Scientist: What is the starting design, and how does it sit on its target?

Colleague: It is a nanobody against a probable nicotinate-nucleotide adenylyltransferase from Clostridium acetobutylicum. Every structure and binding effect here is computed rather than measured.

Scientist: These are the sequences, each numbered consecutively, without antibody numbering conventions.

Target: MKKKAIFGGTFNPIHNAHLNIAAKSIEKLQLDELIFVPSGNPPHKSEKGIAPAELRYEMVKEAIKDNCKFRIDDYEIKKKGISYTYETLEHFSRSQKDVDWFFIAGLDSLMDLDKWRNVNTILSLCKFIVFNRSGYNKSQVLEQKEYLEKKYINNIVFLDIKPIDISSTIIRQKIRENEYIGDLVPEKIYDIIKKNKLYV

Starting nanobody: QVQLVESGGGLVRTGGSLRLSCAASGSDRRIQRFKWYRQAPGLQREWIATIYINGKILYASSVEGRFTGSRENEETVYLYLNNLEPEDTAVYYCEVSLFGDLENYWGQGTQVTVSS

Predicted complex (target, then binder):
Amino acid sequence: MKKKAIFGGTFNPIHNAHLNIAAKSIEKLQLDELIFVPSGNPPHKSEKGIAPAELRYEMVKEAIKDNCKFRIDDYEIKKKGISYTYETLEHFSRSQKDVDWFFIAGLDSLMDLDKWRNVNTILSLCKFIVFNRSGYNKSQVLEQKEYLEKKYINNIVFLDIKPIDISSTIIRQKIRENEYIGDLVPEKIYDIIKKNKLYV
Amino acid sequence: QVQLVESGGGLVRTGGSLRLSCAASGSDRRIQRFKWYRQAPGLQREWIATIYINGKILYASSVEGRFTGSRENEETVYLYLNNLEPEDTAVYYCEVSLFGDLENYWGQGTQVTVSS
Repeated sequence: MKKKAIFGGTFNPIHNAHLNIAAKSIEKLQLDELIFVPSGNPPHKSEKGIAPAELRYEMVKEAIKDNCKFRIDDYEIKKKGISYTYETLEHFSRSQKDVDWFFIAGLDSLMDLDKWRNVNTILSLCKFIVFNRSGYNKSQVLEQKEYLEKKYINNIVFLDIKPIDISSTIIRQKIRENEYIGDLVPEKIYDIIKKNKLYV
Repeated sequence: QVQLVESGGGLVRTGGSLRLSCAASGSDRRIQRFKWYRQAPGLQREWIATIYINGKILYASSVEGRFTGSRENEETVYLYLNNLEPEDTAVYYCEVSLFGDLENYWGQGTQVTVSS
């Protein structure tokens, strides 16, 4: 029996808080594998500050290369049009049959889950794992949890992972202001960002 | 605590058939899916099939076409073993996962023995 997680996100860029969540998820869920699934390029080019999907993929690949339980998959990058999480989960479930799936989500995803397409399909195909992050108080989280449990299949599980106060937004802001970010990302990721003049 | 009981194992000749059942009880949560595994002496446990609450069934390539899963209801599933061969001799286990629960629960197993 295999236990695998999908960690979806833009990763713009990937950073040490992402890597901590991934590592703690392997430990707490006893995963055999965790698969990073970077999102594709946005359909509208009006969104400033999003690096090309190919570079975001390269950065994730480099950030995880030394962990034997981490994998990366380009399914959402190769897909034309909008990537919906239920389609991603159906894809992985069909291609890898002897797997119990987990979906690793932050509180932002929990707060928006009722806007996602086919939420009950998602909750039937995996356990939806929510980790803590800064920016939400306990009453906001409790209200959303209760709302979702009344509306959908009750398959949302919270993991208590101590947050690391790093965000991609803070990293992008520091780069724009010519500040050092070496403690926030792996060194190789900083090199890729500088070489490609990302987020300036 | 959820309890699982497998039944329907036994001795059968090559080419024969059996129906295994798995019944779950005592859960305060809905069952997300049942899995069937088997373990022959000295070998690792082998996944055979997954039966989801919505009726979707996945099979291992080693048994596809010979074994068929089905659901009686939310708490009971069957595994039909057809055209059995001596290599199918094993203890057959049922395992469940519950919605909202990170633990998986196992039955004690039922022996299937296929004679020449």

Colleague: The nanobody's CDR3 lies against the target's Lys127 and its Ile153 to Asn155 loop. In CDR1, Gln32 hydrogen-bonds to the target's Ser124 backbone and Lys127, while Arg33 and Lys35 form salt bridges with an acidic patch, the target's Asp98 and Asp100. Framework Trp47 rests on the target's Lys97 and Asp98.

Scientist: What happens with S97A and L102F, both in CDR3?

Colleague: The mutant ranks far lower, and we keep the starting design. Ser97 hydrogen-bonds to the target's Lys127, and Leu102 fits against its Leu29 and Val157. Alanine lacks the hydroxyl and phenylalanine may crowd that hydrophobic patch, but no reliable pose emerges to show which matters.

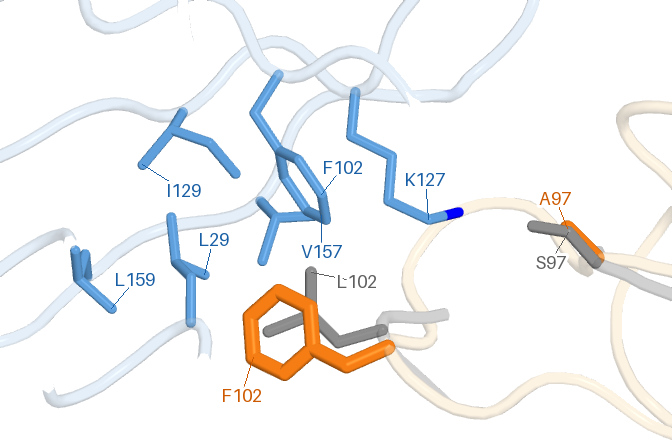
S97A and L102F near the target's Leu29, Lys127 and Val157, with old side chains gray, new ones orange and target residues blue. Each close-up shows one of several predicted models, with close polar atoms joined by dashes; some don't hold up in repeat predictions, and the text doesn't count them.

Scientist: And F99W with L102P, in the same loop?

Colleague: That pair is predicted to destabilize the complex greatly, leaving its pose uncertain. Phe99 lies against the target's Ile153 and Asn155, where tryptophan may be too bulky. Proline could also bend CDR3 and give up Leu102's packing.

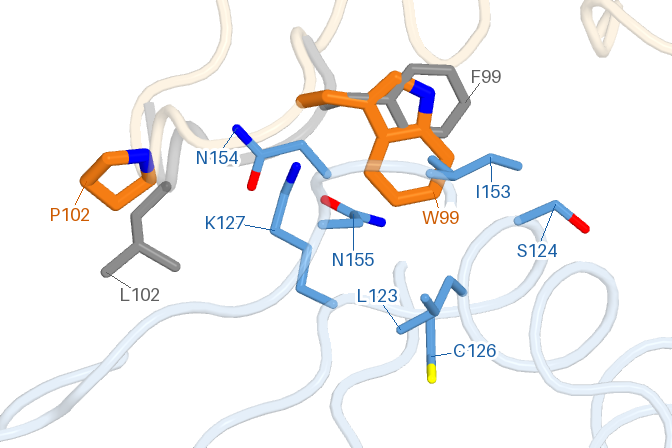
F99W and L102P, overlaid on the earlier design's pose, with the target's Lys127, Ile153 and Asn155.

Scientist: How about E95V and G100Y, also in CDR3?

Colleague: This mutant ranks far lower too. Glu95 sits near the target's Asp100, so removing its negative charge looks helpful. However, the nanobody's Gly100 makes backbone hydrogen bonds with the target's Asn154 and Asn155, which a large ring might disturb. With no dependable pose, that remains a guess.

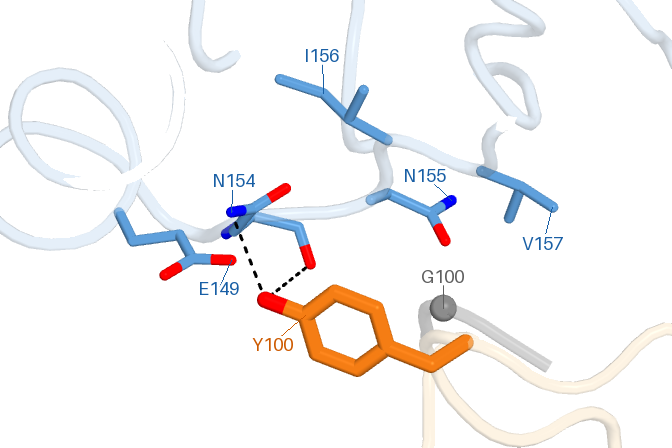
G100Y beside the target's Asn154, Asn155 and Ile156.

Scientist: What do K56L in CDR2 and D101S in CDR3 do?

Colleague: They are predicted to stabilize the complex, and this mutant becomes the working design. Lys56 only grazes the target's Ser93, whereas leucine brushes its Arg94 and Leu125. Ser101 keeps aspartate's backbone hydrogen bond to the target's Lys127, and the nanobody's Asn54 now rests on Ser124. An uncharged, greasy side chain may better suit that helical surface, though the mutations share the credit.

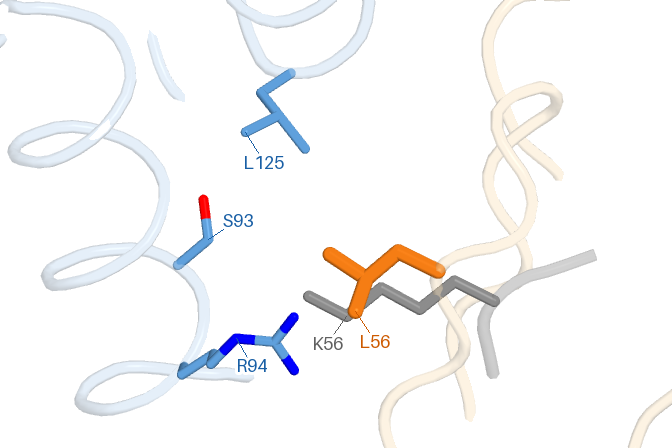
K56L near the target's Ser93, Arg94 and Leu125.

Scientist: From there, what about L56F with L102P?

Colleague: The mutant ranks far below the working design and has no trustworthy pose. Phenylalanine enlarges a side chain that has little contact, while proline replaces a leucine nestled against the target's Leu29, Phe102 and Val157. Since L102P has now accompanied a lost pose twice, it is the likelier cause.

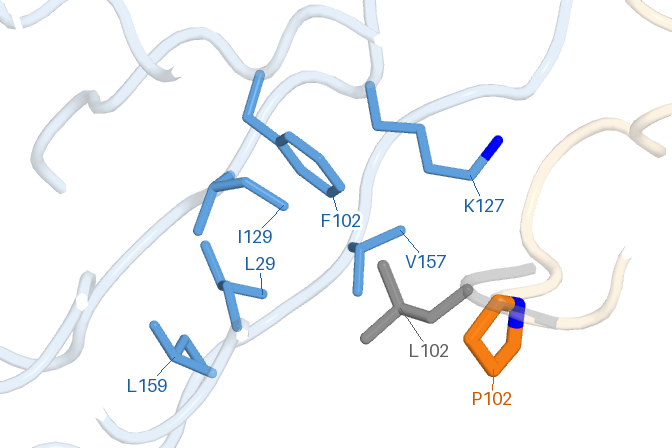
L102P with the target's Leu29, Phe102 and Val157.

Scientist: How do R29I in CDR1 and F99L in CDR3 fare?

Colleague: Together they rank far higher, and both enter the working design. The nanobody's residue 29 makes no lasting target contact either way. Leu99 meets the target's Ile153 and Asn155 just as phenylalanine does, but the surroundings shift. The nanobody's Tyr37 leaves Met1 to hydrogen-bond with Asp98, its Ile53 reaches Ser124, and its Leu58 reaches Arg94. The smaller, more flexible leucine may let the whole face settle, although Ile29 could contribute indirectly.

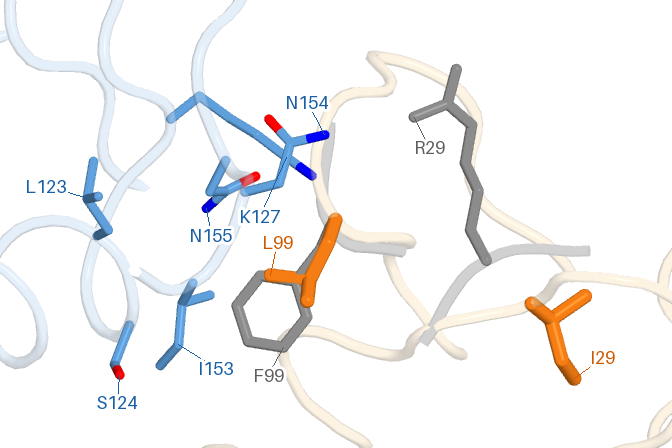
F99L and R29I, with the target's Ser124, Ile153 and Asn155.

Scientist: Suppose we take N54I in CDR2 with L99Y.

Colleague: That ranks lower. Ile54 still touches the target's Ser124, and Tyr99 its Ile153 and Asn155. Yet the newly gained contacts of the nanobody's Tyr37, Ile53 and Leu58 disappear, suggesting that a ring at 99 changes how it sits.

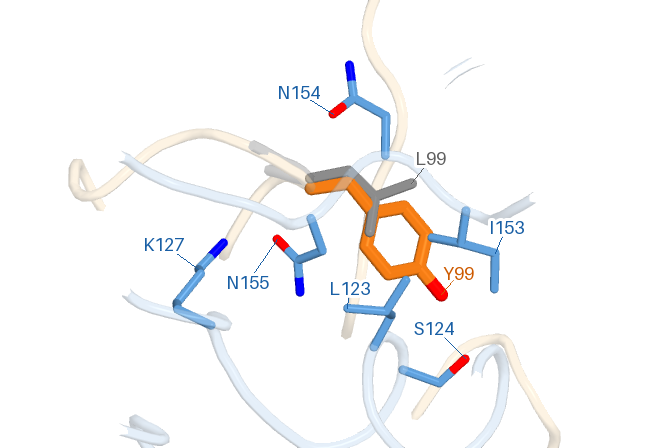
L99Y beside the target's Ile153, Asn154 and Asn155.

Scientist: What about R33V in CDR1 with G100S?

Colleague: A large destabilization is predicted. Valine cannot replace Arg33's salt bridge to the target's Asp100, and the nanobody's Lys35 and Tyr37 also let go of Asp98. Ser100 hydrogen-bonds to the target's Asn154 and Asn155, so that loop stays engaged. The weakened hold on the acidic patch seems the more probable cause.

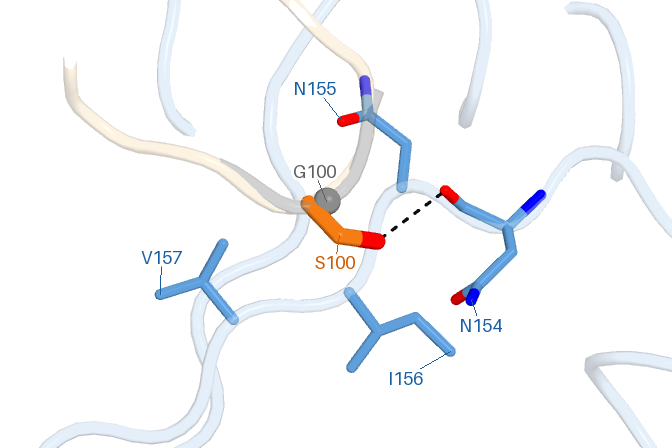
G100S next to the target's Asn154 and Asn155.

Scientist: And restoring two original residues, with L56K and L99F?

Colleague: The mutant ranks much lower. Lys56 hydrogen-bonds to the target's Ser93 and Phe99 keeps leucine's partners, but the nanobody again loses Tyr37's bond to Asp98 and the packing of Ile53 on Ser124 and Leu58 on Arg94. Ile29 is still present, so it cannot sustain those contacts alone.

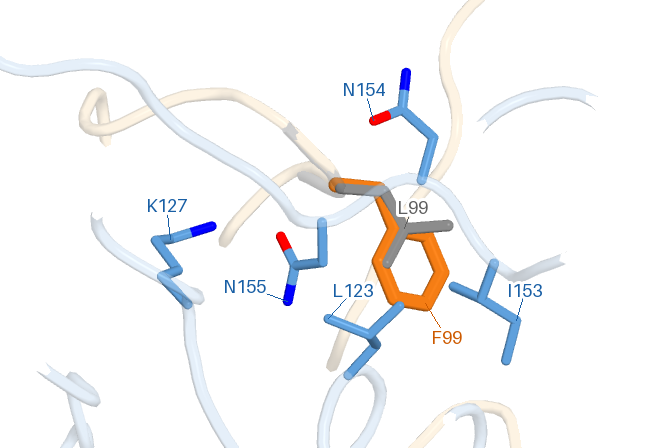
L99F with the target's Leu123, Ile153 and Asn155.

Scientist: Where does R33Y land when paired with T50H in CDR2?

Colleague: It ranks far lower. Tyr33 reaches the target's Asp100, but with a neutral hydrogen bond in place of a salt bridge. Thr50 skims the target's Lys97, and histidine adds only glancing contact with Val99 and Asp100. The nanobody's Tyr37 loses Asp98 and its Leu58 loses Arg94. Taken with R33V, this suggests that position 33 needs its positive charge.

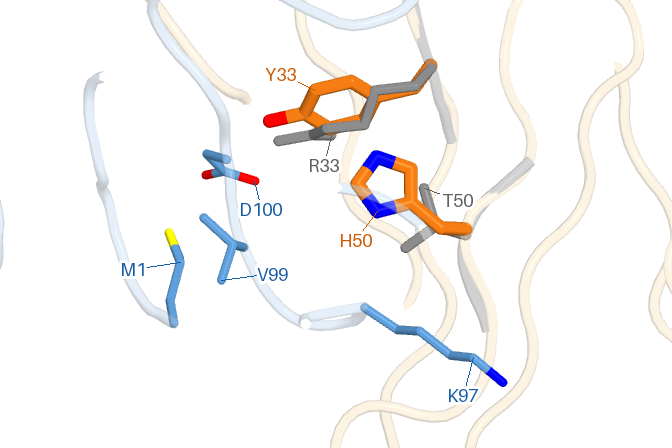
R33Y and T50H near the target's Lys97, Val99 and Asp100.

Scientist: What if CDR3 reverts, through L99F and S101D?

Colleague: That is predicted to destabilize the complex markedly. Both positions keep their target partners, and the nanobody's Asn104 hydrogen-bonds to Asp100. However, its Gly100 loses the backbone pairing with Asn154, and its Ile53 leaves Ser124. The loop may be seated less well, through either mutation.

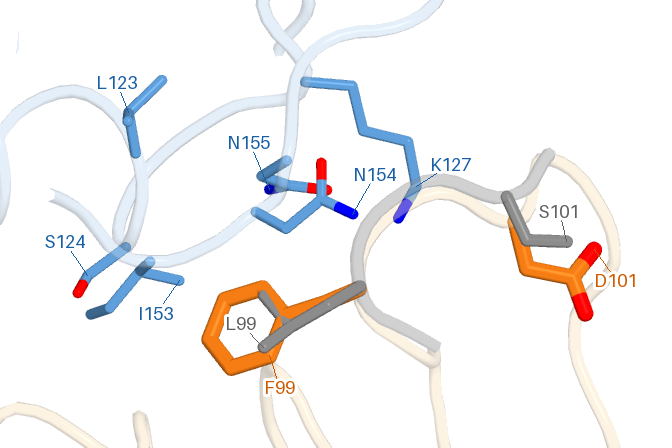
L99F and S101D with the target's Lys127, Ile153 and Asn154.

Scientist: How does L56D with G100Y compare?

Colleague: It ranks far below the working design. Asp56 puts a charge beside the target's hydrophobic Leu125 and no longer brushes Arg94. Tyr100 leans on the target's Asn154 but lacks glycine's backbone bonds to Asn154 and Asn155. Either change could be costly.

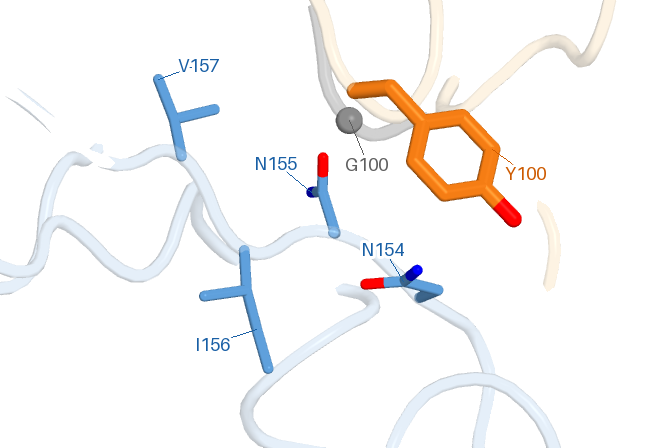
G100Y by the target's Asn154, Asn155 and Val157.

Scientist: And L58D in CDR2 with L99F?

Colleague: The predicted complex is much less stable. Leu58 lies along the target's Arg94 and Lys97, while aspartate keeps only Lys97, forming a salt bridge. Phe99 retains the usual partners, but the nanobody's Lys35 and Tyr37 lose Asp98, and its Tyr52 comes off Leu125. L99F recurs in poorly ranked mutants, so Asp58 cannot take all the blame.

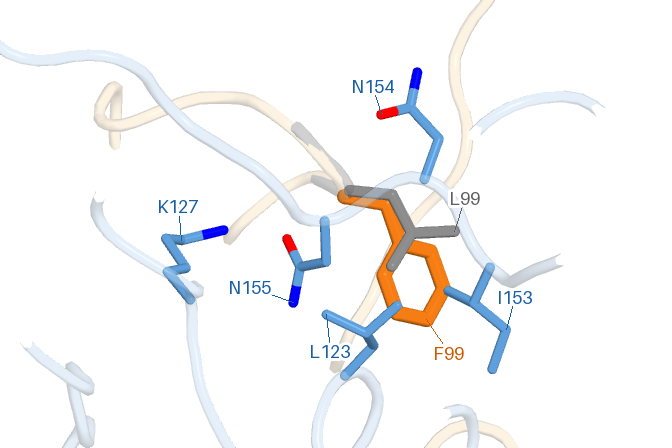
L99F near the target's Lys127, Ile153 and Asn155.

Scientist: What comes of L98R and G100L in CDR3?

Colleague: The ranking is essentially unchanged, and the working design stays. Arg98 keeps the hydrogen bond to the target's Lys127, which comes from the backbone. Leu100 gives up the backbone pairing with the target's Asn154, but packs against that loop and still bonds to Asn155. That packing may compensate, and glycine is evidently not essential here.

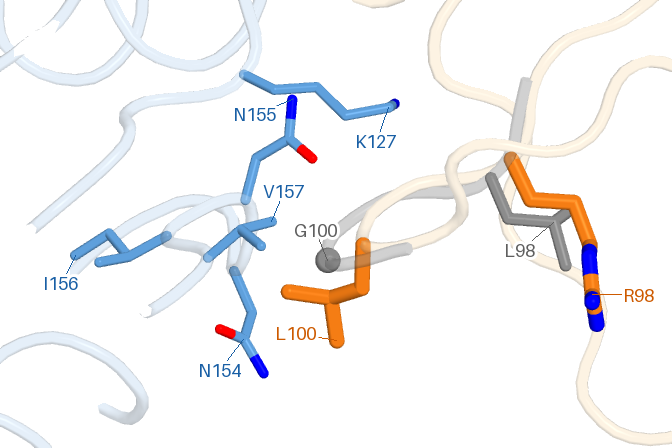
L98R and G100L with the target's Lys127, Asn154 and Asn155.

Scientist: What about L58A with L99Q?

Colleague: This mutant ranks far lower. Alanine is too short to keep Leu58's contact with the target's Arg94 and Lys97. Gln99 touches the target's Ile153 and hydrogen-bonds to the Asn154 backbone, but no longer packs on Asn155, and the nanobody's Ile53 leaves Ser124. A new polar bond apparently cannot repay the lost nonpolar contact.

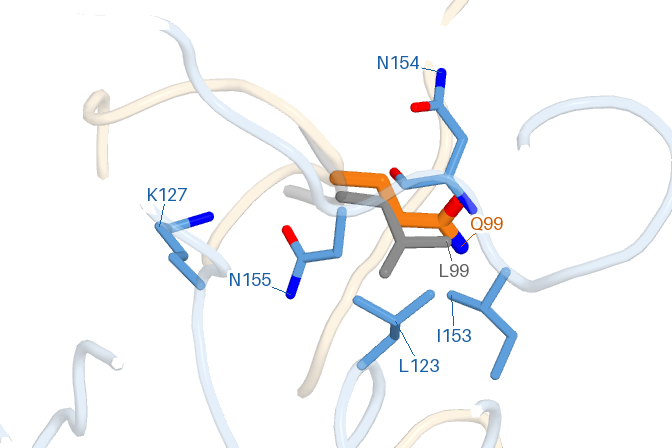
L99Q beside the target's Ile153, Asn154 and Asn155.

Scientist: And Q32H in CDR1 with L58F?

Colleague: They rank about level with the working design, which we keep. His32 preserves glutamine's hydrogen bonds and adds contact with the target's Cys126 and Asn155. Phe58 covers the target's Ser93 as well as Arg94 and Lys97. These gains may be offset at the target's Asp98, which loses its bond to Tyr37 and trades its Lys35 salt bridge for a backbone hydrogen bond.

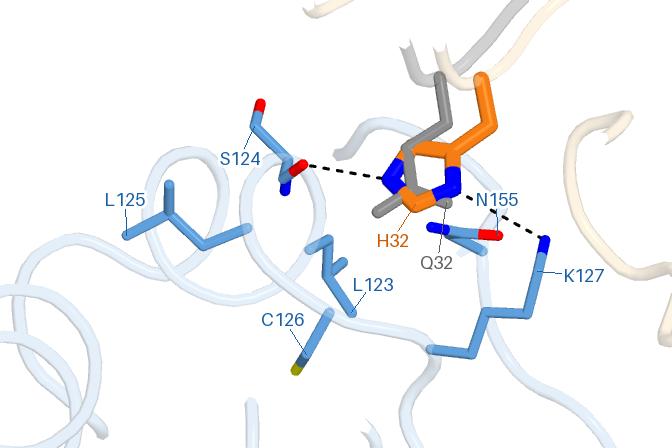
Q32H among the target's Ser124, Cys126, Lys127 and Asn155.

Scientist: Which design comes out best overall?

Colleague: The one carrying R29I, K56L, F99L and D101S. It ranks far above the start, and its interface is predicted with confidence.

Its sequence is: QVQLVESGGGLVRTGGSLRLSCAASGSDIRIQRFKWYRQAPGLQREWIATIYINGLILYASSVEGRFTGSRENEETVYLYLNNLEPEDTAVYYCEVSLLGSLENYWGQGTQVTVSS

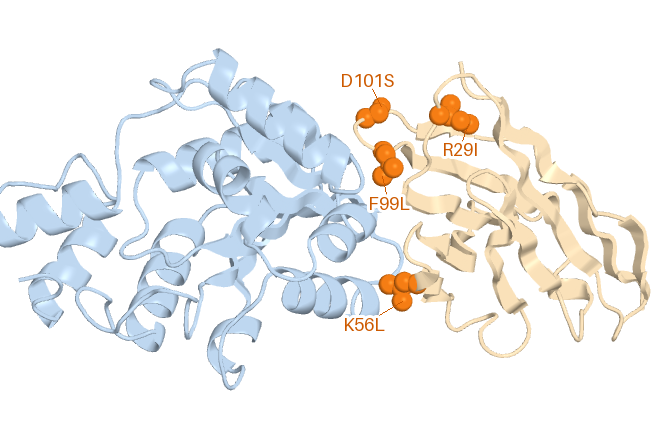
The whole final complex, with the target pale blue, the nanobody pale orange and the side chains that differ from the start as orange spheres.

Scientist: So what does this target want from a binder?

Colleague: The mutations all come in pairs, so single-position preferences are inferences. The predictions favor positive side chains at the nanobody's 33 and 35, facing the target's Asp98 and Asp100, with Tyr37 bonding to Asp98. They favor hydrogen bonds to the target's Lys127, from polar side chains at 32 and 97 and from the backbone at 98 and 101.

For packing, they favor leucine at 99 against the target's Ile153 and Asn155, and at 102 against its Leu29 and Val157. CDR2 does best with leucine at 56, residues 52 to 54 resting on the target's Ser124 and Leu125, and leucine or phenylalanine at 58 along its Arg94 and Lys97. Position 100 accepts glycine, or leucine in the company of Arg98.

They disfavor aromatic rings or glutamine at 99, tyrosine at 100, proline or phenylalanine at 102, a charge at 56, a short side chain at 58, and losing the positive charge at 33.